Researcher: The target is pimeloyl-[acyl-carrier protein] methyl ester esterase from Ectothiorhodospira: MQAGVLKTKSGKGGCPLVTLIHGWGLNAGVWDDLVPALQDAGPVRAVDLPGHGRLAGEGSLGELDEVADRVVAAAQAPDVDSPESDALTLIGWSLGALVAIRAASRHPDRVQKVILVAGTPRFVQGEGWPQAMRGPVLDAFAQGLAANYRTTLNRFLALQFHGLDNAQDALRGLRARLLSDPPAEQALHEGLDWLRHLDLRDELAALECPVHAILGEYDTLVPAGVGEQLRALRPDMKTPVIERAGHAPFLSRPQAFEETLRSLLHD

The starting design is a 76-residue minibinder: GKEEVSKEDVLDLKFKVELAISIAERKGDKEAIELLKKLKEMLKEGKANELEGYFKVHSRDPRLYRSIFLDESIYQ

The two are predicted to dock like this:
């Protein structure tokens, strides 16, 4: 053995796989600009939820437990030339936050960190949970979706690009791609049902891994004030707020979001 | 006016008004809350076609107007 001359490969066995989970009505393509920005820090994958993106042909979203299990399995499915990773960092945006929480709860041996992006364990107001959407907001949205799901989806996507310059070629292209590949209608209804009725606060509090959140100052769907409520559930949770960001902080403030995300990934 | 608002547009107005109420309450904007609750009542009464006219008489908030009546969700 030649001592002192050999160098070990760095980061291969100690780099967790970052898995990006999109929100309601979108697909893995929402992460197209973020994925390459993060790849110098380790392996990164973006998944489509059932009934969304490349999985739209499945026709439905399904049960949360099964979706959570599939996301973990997809994140760990190695290709022939990629090293396996035993550790996952789940980054769940909006609806994807519910998937990330459930996945971490069901797979504590596999999930080593959870980061909620504009996400919360409970999207609707309740006793002790004032920093959330009022139920009538979701009820009105669901009525619109039932009446005409394409129009309602298009209007919702416009909200996600609020405050963004639609004249920027990259953002116009992203929105067009997302609109041209819509999710299955049934998956949209099932996703709203999750947002309306799920309460994962006890699961969040009980997670064995570190959990953090990145919130948008101007988020009209998940109020930035939820950060204080989250820290009451988990005092060690960091909940930075991205100044002037909306419900998609990685789109509205990409540099500030990336810097914040990298800090939480290192922590 | 005389022109009817489509059922889809009525539902969209309901969503935008409910969302605006949530924002106004977080901001403590009492004048906006009062106006928006009146708009909500008008929608329940089937007066969607009168909503914009009523808003223009009773509000000077262009960000709220654009958020409700245009697809420019900029009321913050």
């Amino acid at each position: 053995m030649q001592a002192g001359v050999l160098k070990t490969k760095s980061g291969k066995g100690g780099c967790p796989l970052v898995t990006l989970i999109h929100g309601w009505g979108l697909n893995a393509g929402v992460w197209d600009d973020l994925v390459p920005a993060l790849q110098d820090a380790g392996p990164v994958r973006a998944v489509d939820l059932p009934g969304h993106g490349r999985l739209a042909g499945e026709g439905s979203l399904g049960e949360l437990d099964e979706v959570a299990d599939r996301v973990v399995a997809a994140a760990q499915a190695p290709d022939v030339d990629s090293p396996e990773s035993d550790a996952l960092t789940l980054i769940g945006w909006s609806l994807g936050a519910l998937v990330a929480i459930r996945a971490a709860s069901r797979h504590p041996d596999r999930v080593q960190k959870v980061i909620l992006v504009a996400g919360t364990p409970r999207f609707v107001q309740g006793e002790g949970w004032p920093q959330a959407m009022r139920g009538p907001v979701l009820d009105a949205f669901a009525q619109g979706l039932a009446a005409n799901y394409r129009t309602t989806l298009n209007r919702f996507l416009a909200l996600q690009f609020h405050g963004l310059d639609n004249a920027q070629d990259a953002l116009r292209g992203l929105r067009a791609r997302l609109l041209s590949d819509p999710p299955a209608e049934q998956a949209l209804h099932e996703g709203l049902d999750w947002l309306r009725h799920l309460d994962l606060r006890d699961e969040l509090a009980a997670l064995e891994c570190p959990v953090h959140a990145i919130l948008g100052e101007y988020d009209t769907l998940v109020p930035a004030g939820v950060g204080e409520q989250l820290r009451a559930l988990r005092p060690d949770m960091k909940t930075p707020v991205i100044e002037r960001a909306g419900h998609a902080p990685f789109l509205s403030r990409p540099q500030a979001f990336e810097e914040t995300l990298r800090s939480l990934l290192h922590d | 006016g005389k022109e009817e608002v489509s059922k889809e547009d009525v539902l969209d107005l309901k969503f935008k008004v409910e969302l605006a109420i949530s924002i106004a309450e977080r901001k403590g904007d009492k004048e906006a809350i009062e106006l928006l609750k009146k708009l909500k009542e008008m929608l329940k009464e089937g007066k969607a076609n009168e909503l914009e006219g009523y808003f223009k008489v009773h509000s000077r908030d262009p960000r709220l107007y654009r958020s409700i009546f245009l697809d420019e969700s900029i009321y913050q």

Where do they meet?

Modeller: Mostly along the binder's first helix. It covers a greasy target patch of Val137, Phe141 and Leu159, flanked by Arg134 and Arg155, and reaches the loop at Thr220. All structures and binding effects here are predictions and could be mistaken.

Researcher: With that design as the baseline, what does the swap Glu25→Lys do to binding?

Modeller: It is predicted to impair it. Glu25, on the first helix, forms a salt bridge with the target's Arg134. Lysine reverses the charge, probably turning attraction into repulsion, and the binder has no reliable placement.

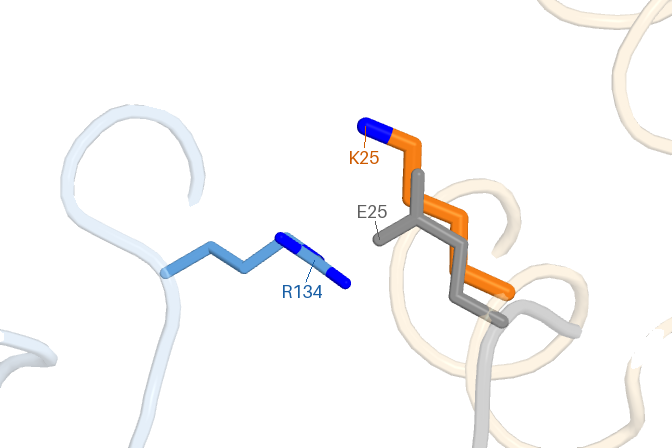
Glu25→Lys beside Arg134, with the old side chain gray, the new one orange and target residues blue. Only one of the repeated predictions is pictured each time, with dashes for its possible hydrogen bonds; the text counts only contacts that most of the models share.

Researcher: Take Phe15→Ile, Glu18→Met and Leu19→Lys together: better binder, worse or equivalent?

Modeller: A far worse predicted binder. In the baseline, Phe15 rests on the target's Val137, Phe141 and Leu159, Glu18 on Pro136 and Val137, and Leu19 on Thr220. The variant has no convincing pose, and the three swaps can't be judged separately.

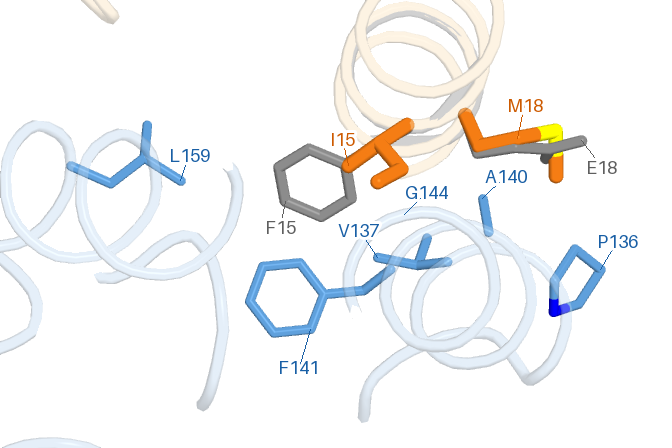
Phe15→Ile and Glu18→Met overlaid on the earlier pose, near target Pro136, Val137 and Phe141.

Researcher: Should I expect Phe15→Val alone to boost binding?

Modeller: No, expect a decline. Valine is hydrophobic but probably too short to cover the patch as the ring does, and the binder's position becomes uncertain.

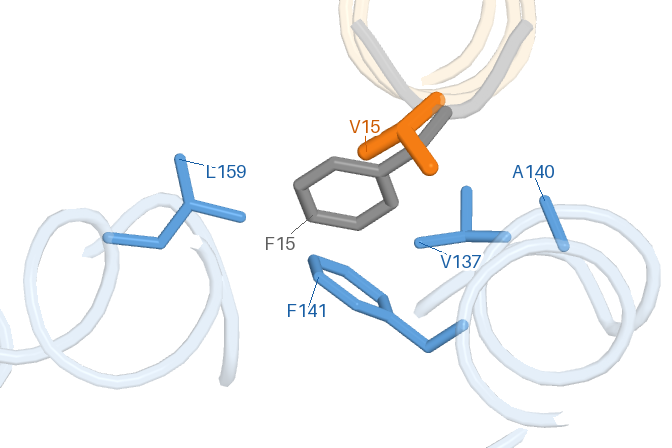
Phe15→Val with target Val137, Ala140, Phe141 and Leu159.

Researcher: What's the verdict on Asp12→Phe?

Modeller: Very favorable: much stronger predicted binding. This first-helix position gives up its salt bridge to the target's Arg155 but still lies against it, and an aromatic ring can pair well with arginine's flat, charged end. The binder's Asp71 now bridges to Arg155, and Phe15 reaches the target's Phe156, though Leu19 leaves Thr220. Better nonpolar packing with the charge still paired may explain the gain. This becomes the baseline.

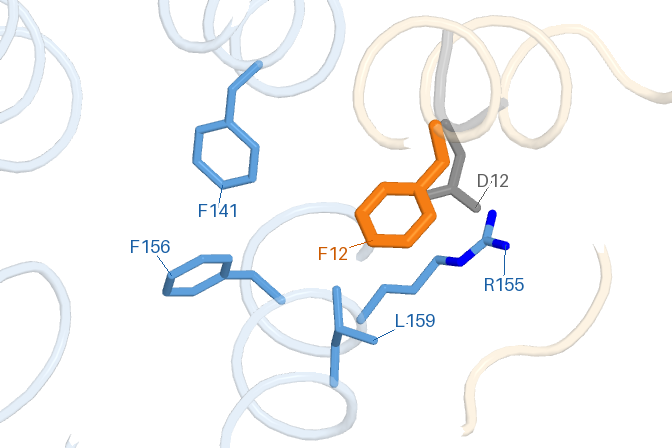
Asp12→Phe among target Phe141, Arg155, Phe156 and Leu159.

Researcher: Is Phe15→Leu predicted to strengthen or weaken binding?

Modeller: To weaken it greatly. Leucine keeps the target's Ala140 and Phe141 and adds Leu159, but loses Val137 and Phe156. The binder's Asp71 also loses its salt bridge, while Glu18 gains a backbone hydrogen bond with the target's Arg134. The patch seems to need a broad ring.

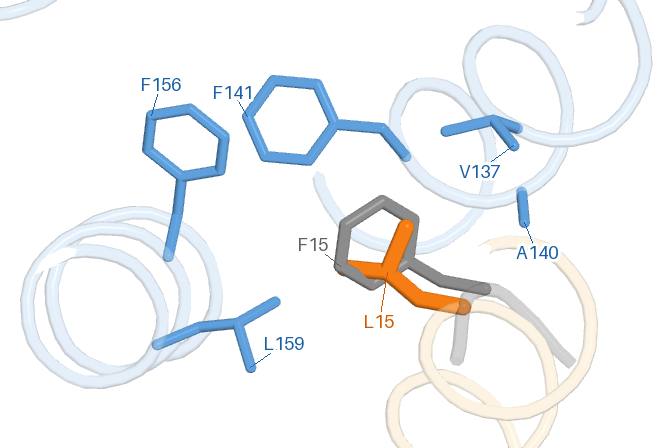
Phe15→Leu with target Val137, Ala140, Phe141, Phe156 and Leu159.

Researcher: Are Glu18→Leu, Arg26→Glu and Asp71→Ser together an upgrade or a downgrade?

Modeller: A large predicted downgrade. Leu18 keeps the target's Val137 but loses Pro136 and the salt bridge to Arg134. Glu26 hydrogen-bonds to Gln131, whereas arginine bonds to the backbone of Ala132 and Thr220 and leans on Pro223. Ser71, in a binder loop, drops the bridge to Arg155. Removing acidic partners from both target arginines plausibly hurts, but no swap is isolated.

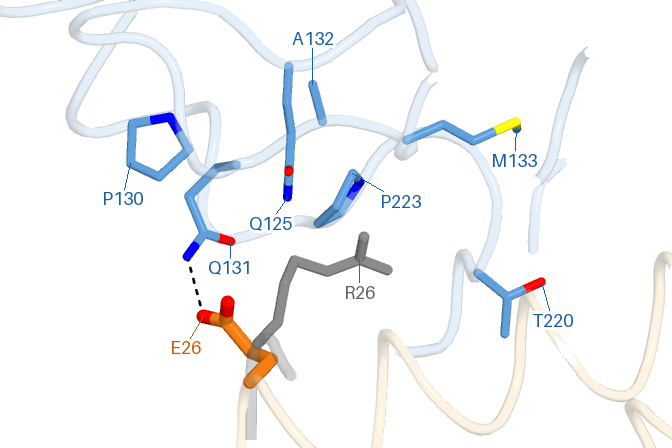
Arg26→Glu near target Gln131, Ala132, Thr220 and Pro223.

Researcher: What do Phe15→Arg and Ile21→Met do to binding?

Modeller: They severely impair it in the prediction, leaving no dependable pose. The baseline's Ile21 lies against the target's Arg134, and Phe15 against nonpolar residues. Burying a charge there is the likelier problem, though the swaps come together.

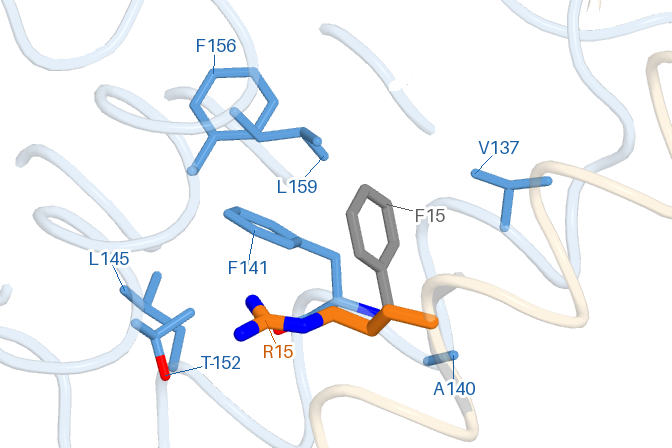
Phe15→Arg overlaid on the earlier pose, near target Val137, Phe141 and Phe156.

Researcher: Evaluate Ala20→Leu with Ser22→Asp: better, worse or equivalent?

Modeller: A better predicted binder. Like serine, Asp22 touches the target's Arg134 and hydrogen-bonds to its backbone, but it adds a salt bridge. Binder position 20 makes no lasting target contact either way. The binder's Phe12 also gains the target's Phe156, and Glu18 a backbone hydrogen bond with Arg134. The new charge pair is a plausible cause, but Leu20 could help indirectly. Both join the baseline.

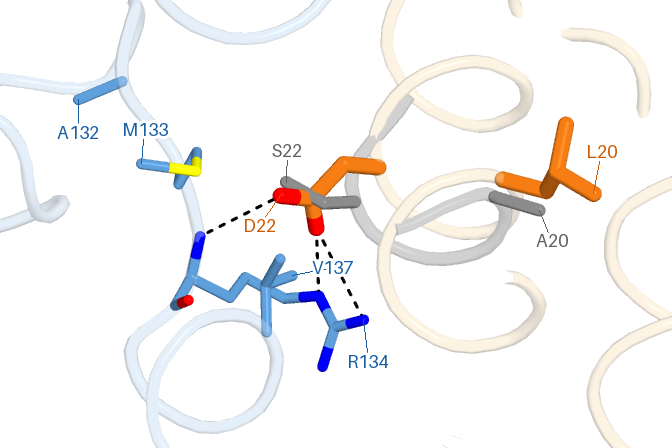
Ser22→Asp and Ala20→Leu, with target Ala132, Met133, Arg134 and Val137.

Researcher: Is Phe12→Arg likely to boost binding?

Modeller: No, a decline is expected. Phe12 now touches the target's Arg155, Phe156 and Leu159. Arginine keeps only Arg155 and sets positive charge beside positive charge, so lost packing and repulsion probably both contribute.

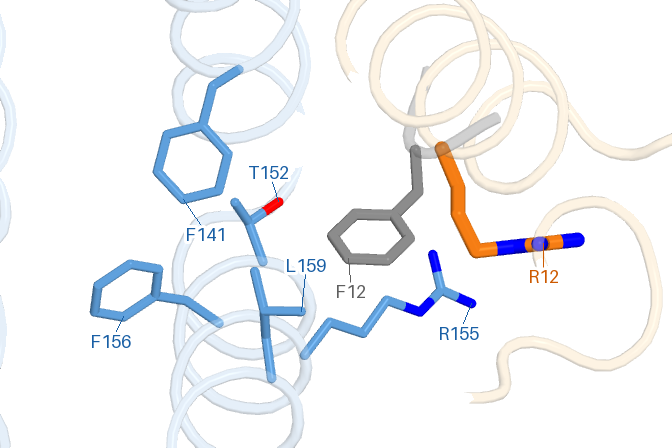
Phe12→Arg with target Arg155, Phe156 and Leu159.

Researcher: And the verdict on Glu72→Asp with Gln76→Arg?

Modeller: Indifferent: no real predicted change. In the binder's tail, Asp72 stays against the target's His162 and adds a backbone hydrogen bond. Gln76 only grazes the target's Tyr218, and arginine finds no steady partner, so little seems at stake. The baseline stays.

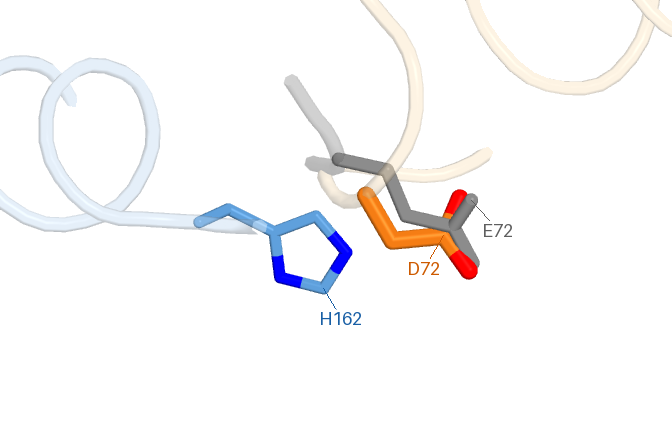
Glu72→Asp beside target His162.

Researcher: Do Lys7→Arg, Phe15→Leu and Asp22→Ala strengthen or weaken binding?

Modeller: They are predicted to weaken it sharply, and no clear pose emerges. The baseline's Lys7 just brushes the target's Ala147. Leu15 is already costly alone on an earlier baseline, and alanine cannot replace Asp22's salt bridge to the target's Arg134, so those two are the main suspects.

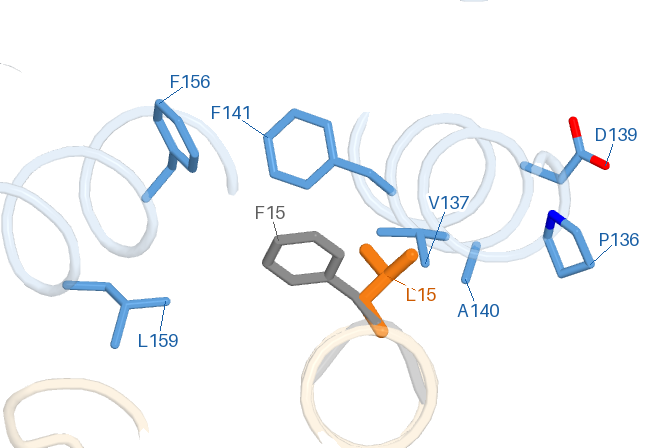
Phe15→Leu overlaid on the earlier pose, near target Val137, Ala140 and Phe141.

Researcher: Ile23→Val, Ser67→Ala and Ser73→Pro: upgrade or downgrade?

Modeller: A predicted upgrade. Val23 keeps isoleucine's contact with the target's Thr220, and position 67, in the binder's fourth helix, has no steady target contact before or after. Ser73 skims the target's Leu159 and His162, while proline settles against His162. The binder's Lys16 and Ile74 lose some packing. Proline may stiffen the tail, but the contacts don't clearly explain the gain. All three enter the baseline.

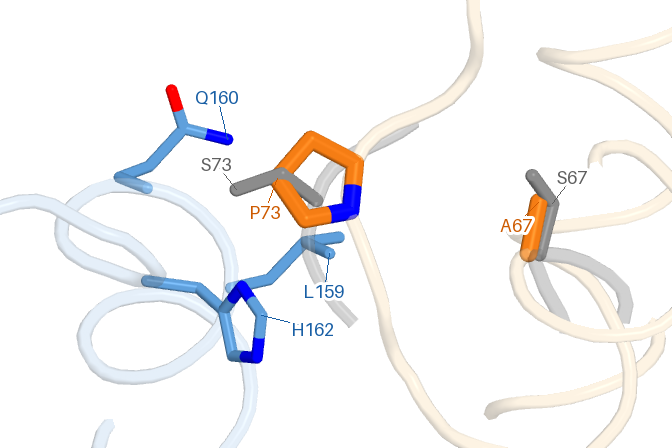
Ser73→Pro and Ser67→Ala, with target Leu159, Gln160 and His162.

Researcher: How do Phe15→Pro and Leu19→Glu affect binding?

Modeller: They are predicted to impair it badly, with no trustworthy placement. Proline removes the ring and tends to disrupt a helix. Glutamate brings charge where Leu19 nestles against the target's Val137, Thr220 and Leu221. Either could be responsible.

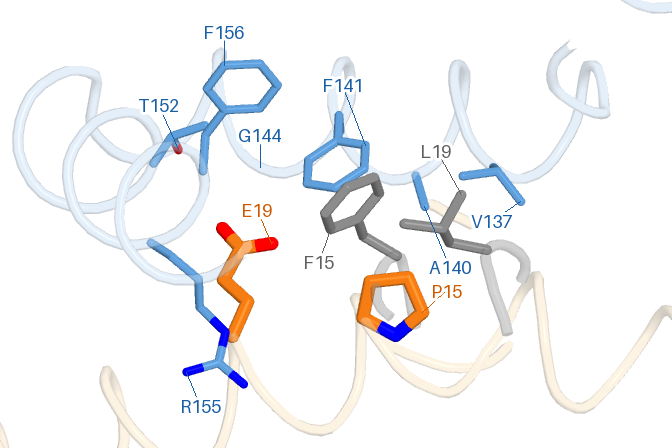
Phe15→Pro and Leu19→Glu, with target Val137, Ala140, Phe141 and Phe156.

Researcher: Ile21→Met alone: better, worse or equivalent?

Modeller: Equivalent, as modelled, so the baseline keeps isoleucine. Methionine touches the target's Arg134 more lightly, at no apparent cost. That points further toward Arg15 as the trouble in their earlier pairing.

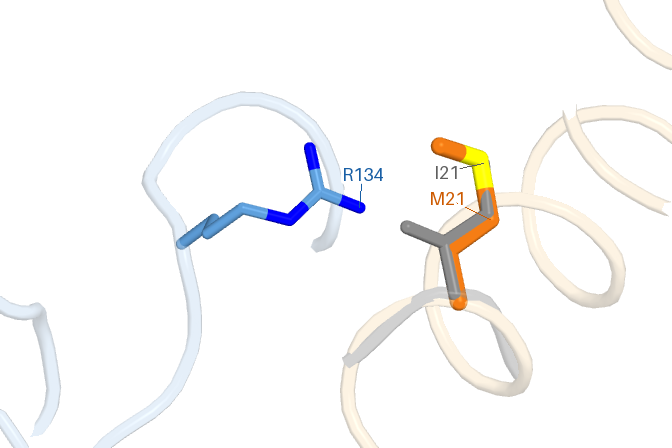
Ile21→Met beside target Arg134.

Researcher: Should I expect a boost from Glu8→Thr with Phe12→Thr?

Modeller: No, expect a steep decline. Thr8 keeps the target's Thr151 but loses glutamate's hydrogen bond and packing with Asn148. Thr12 hydrogen-bonds to Arg155 but reaches neither Phe156 nor Leu159, and the binder's Phe15 trades Phe156 for Leu159. Both side chains are probably too short, though their shares are unresolved.

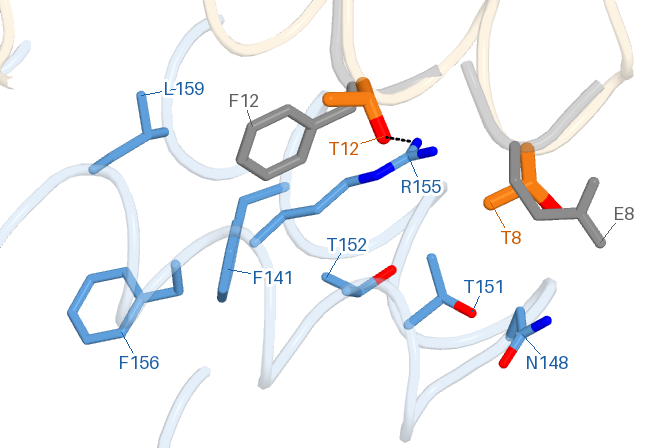
Phe12→Thr and Glu8→Thr, with target Asn148, Thr151, Arg155, Phe156 and Leu159.

Researcher: Which design is best overall?

Modeller: The one carrying Asp12→Phe, Ala20→Leu, Ser22→Asp, Ile23→Val, Ser67→Ala and Ser73→Pro. It has a confidently modelled interface and is predicted to bind far better than the start.

Its sequence is: GKEEVSKEDVLFLKFKVELLIDVAERKGDKEAIELLKKLKEMLKEGKANELEGYFKVHSRDPRLYRAIFLDEPIYQ

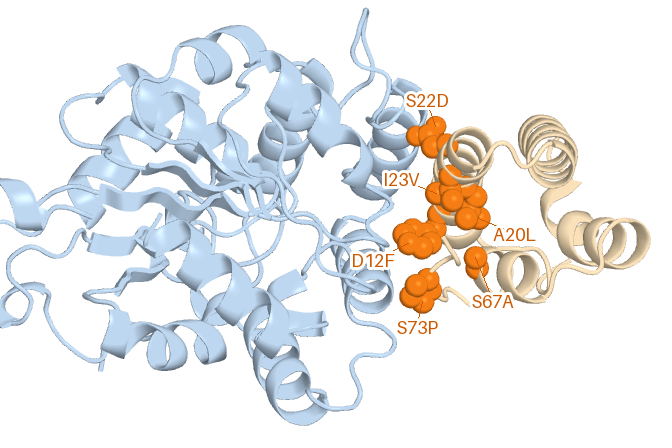
The final complex, with the target pale blue, the binder pale orange and side chains that differ from the start as orange spheres.

Researcher: So what does this target want from a binder?

Modeller: The predictions favor a helix with phenylalanines at 12 and 15, covering the target's patch from Val137 to Leu159, with a nonpolar Leu19 alongside. Around that core they favor acidic side chains: binder Glu18 and Asp22 facing the target's Arg134, Glu25 left acidic, and Asp9 and Asp71 facing Arg155. The binder's Glu8 and Arg26 add hydrogen bonds at either end, though evidence for most of these supporting residues comes from combined swaps or contacts alone.

Binder positions 21, 72 and 76 appear tolerant of the swaps tried. The predictions argue against smaller or charged replacements for either phenylalanine, stripping acidic partners from the target's arginines, and adding positive charge beside them.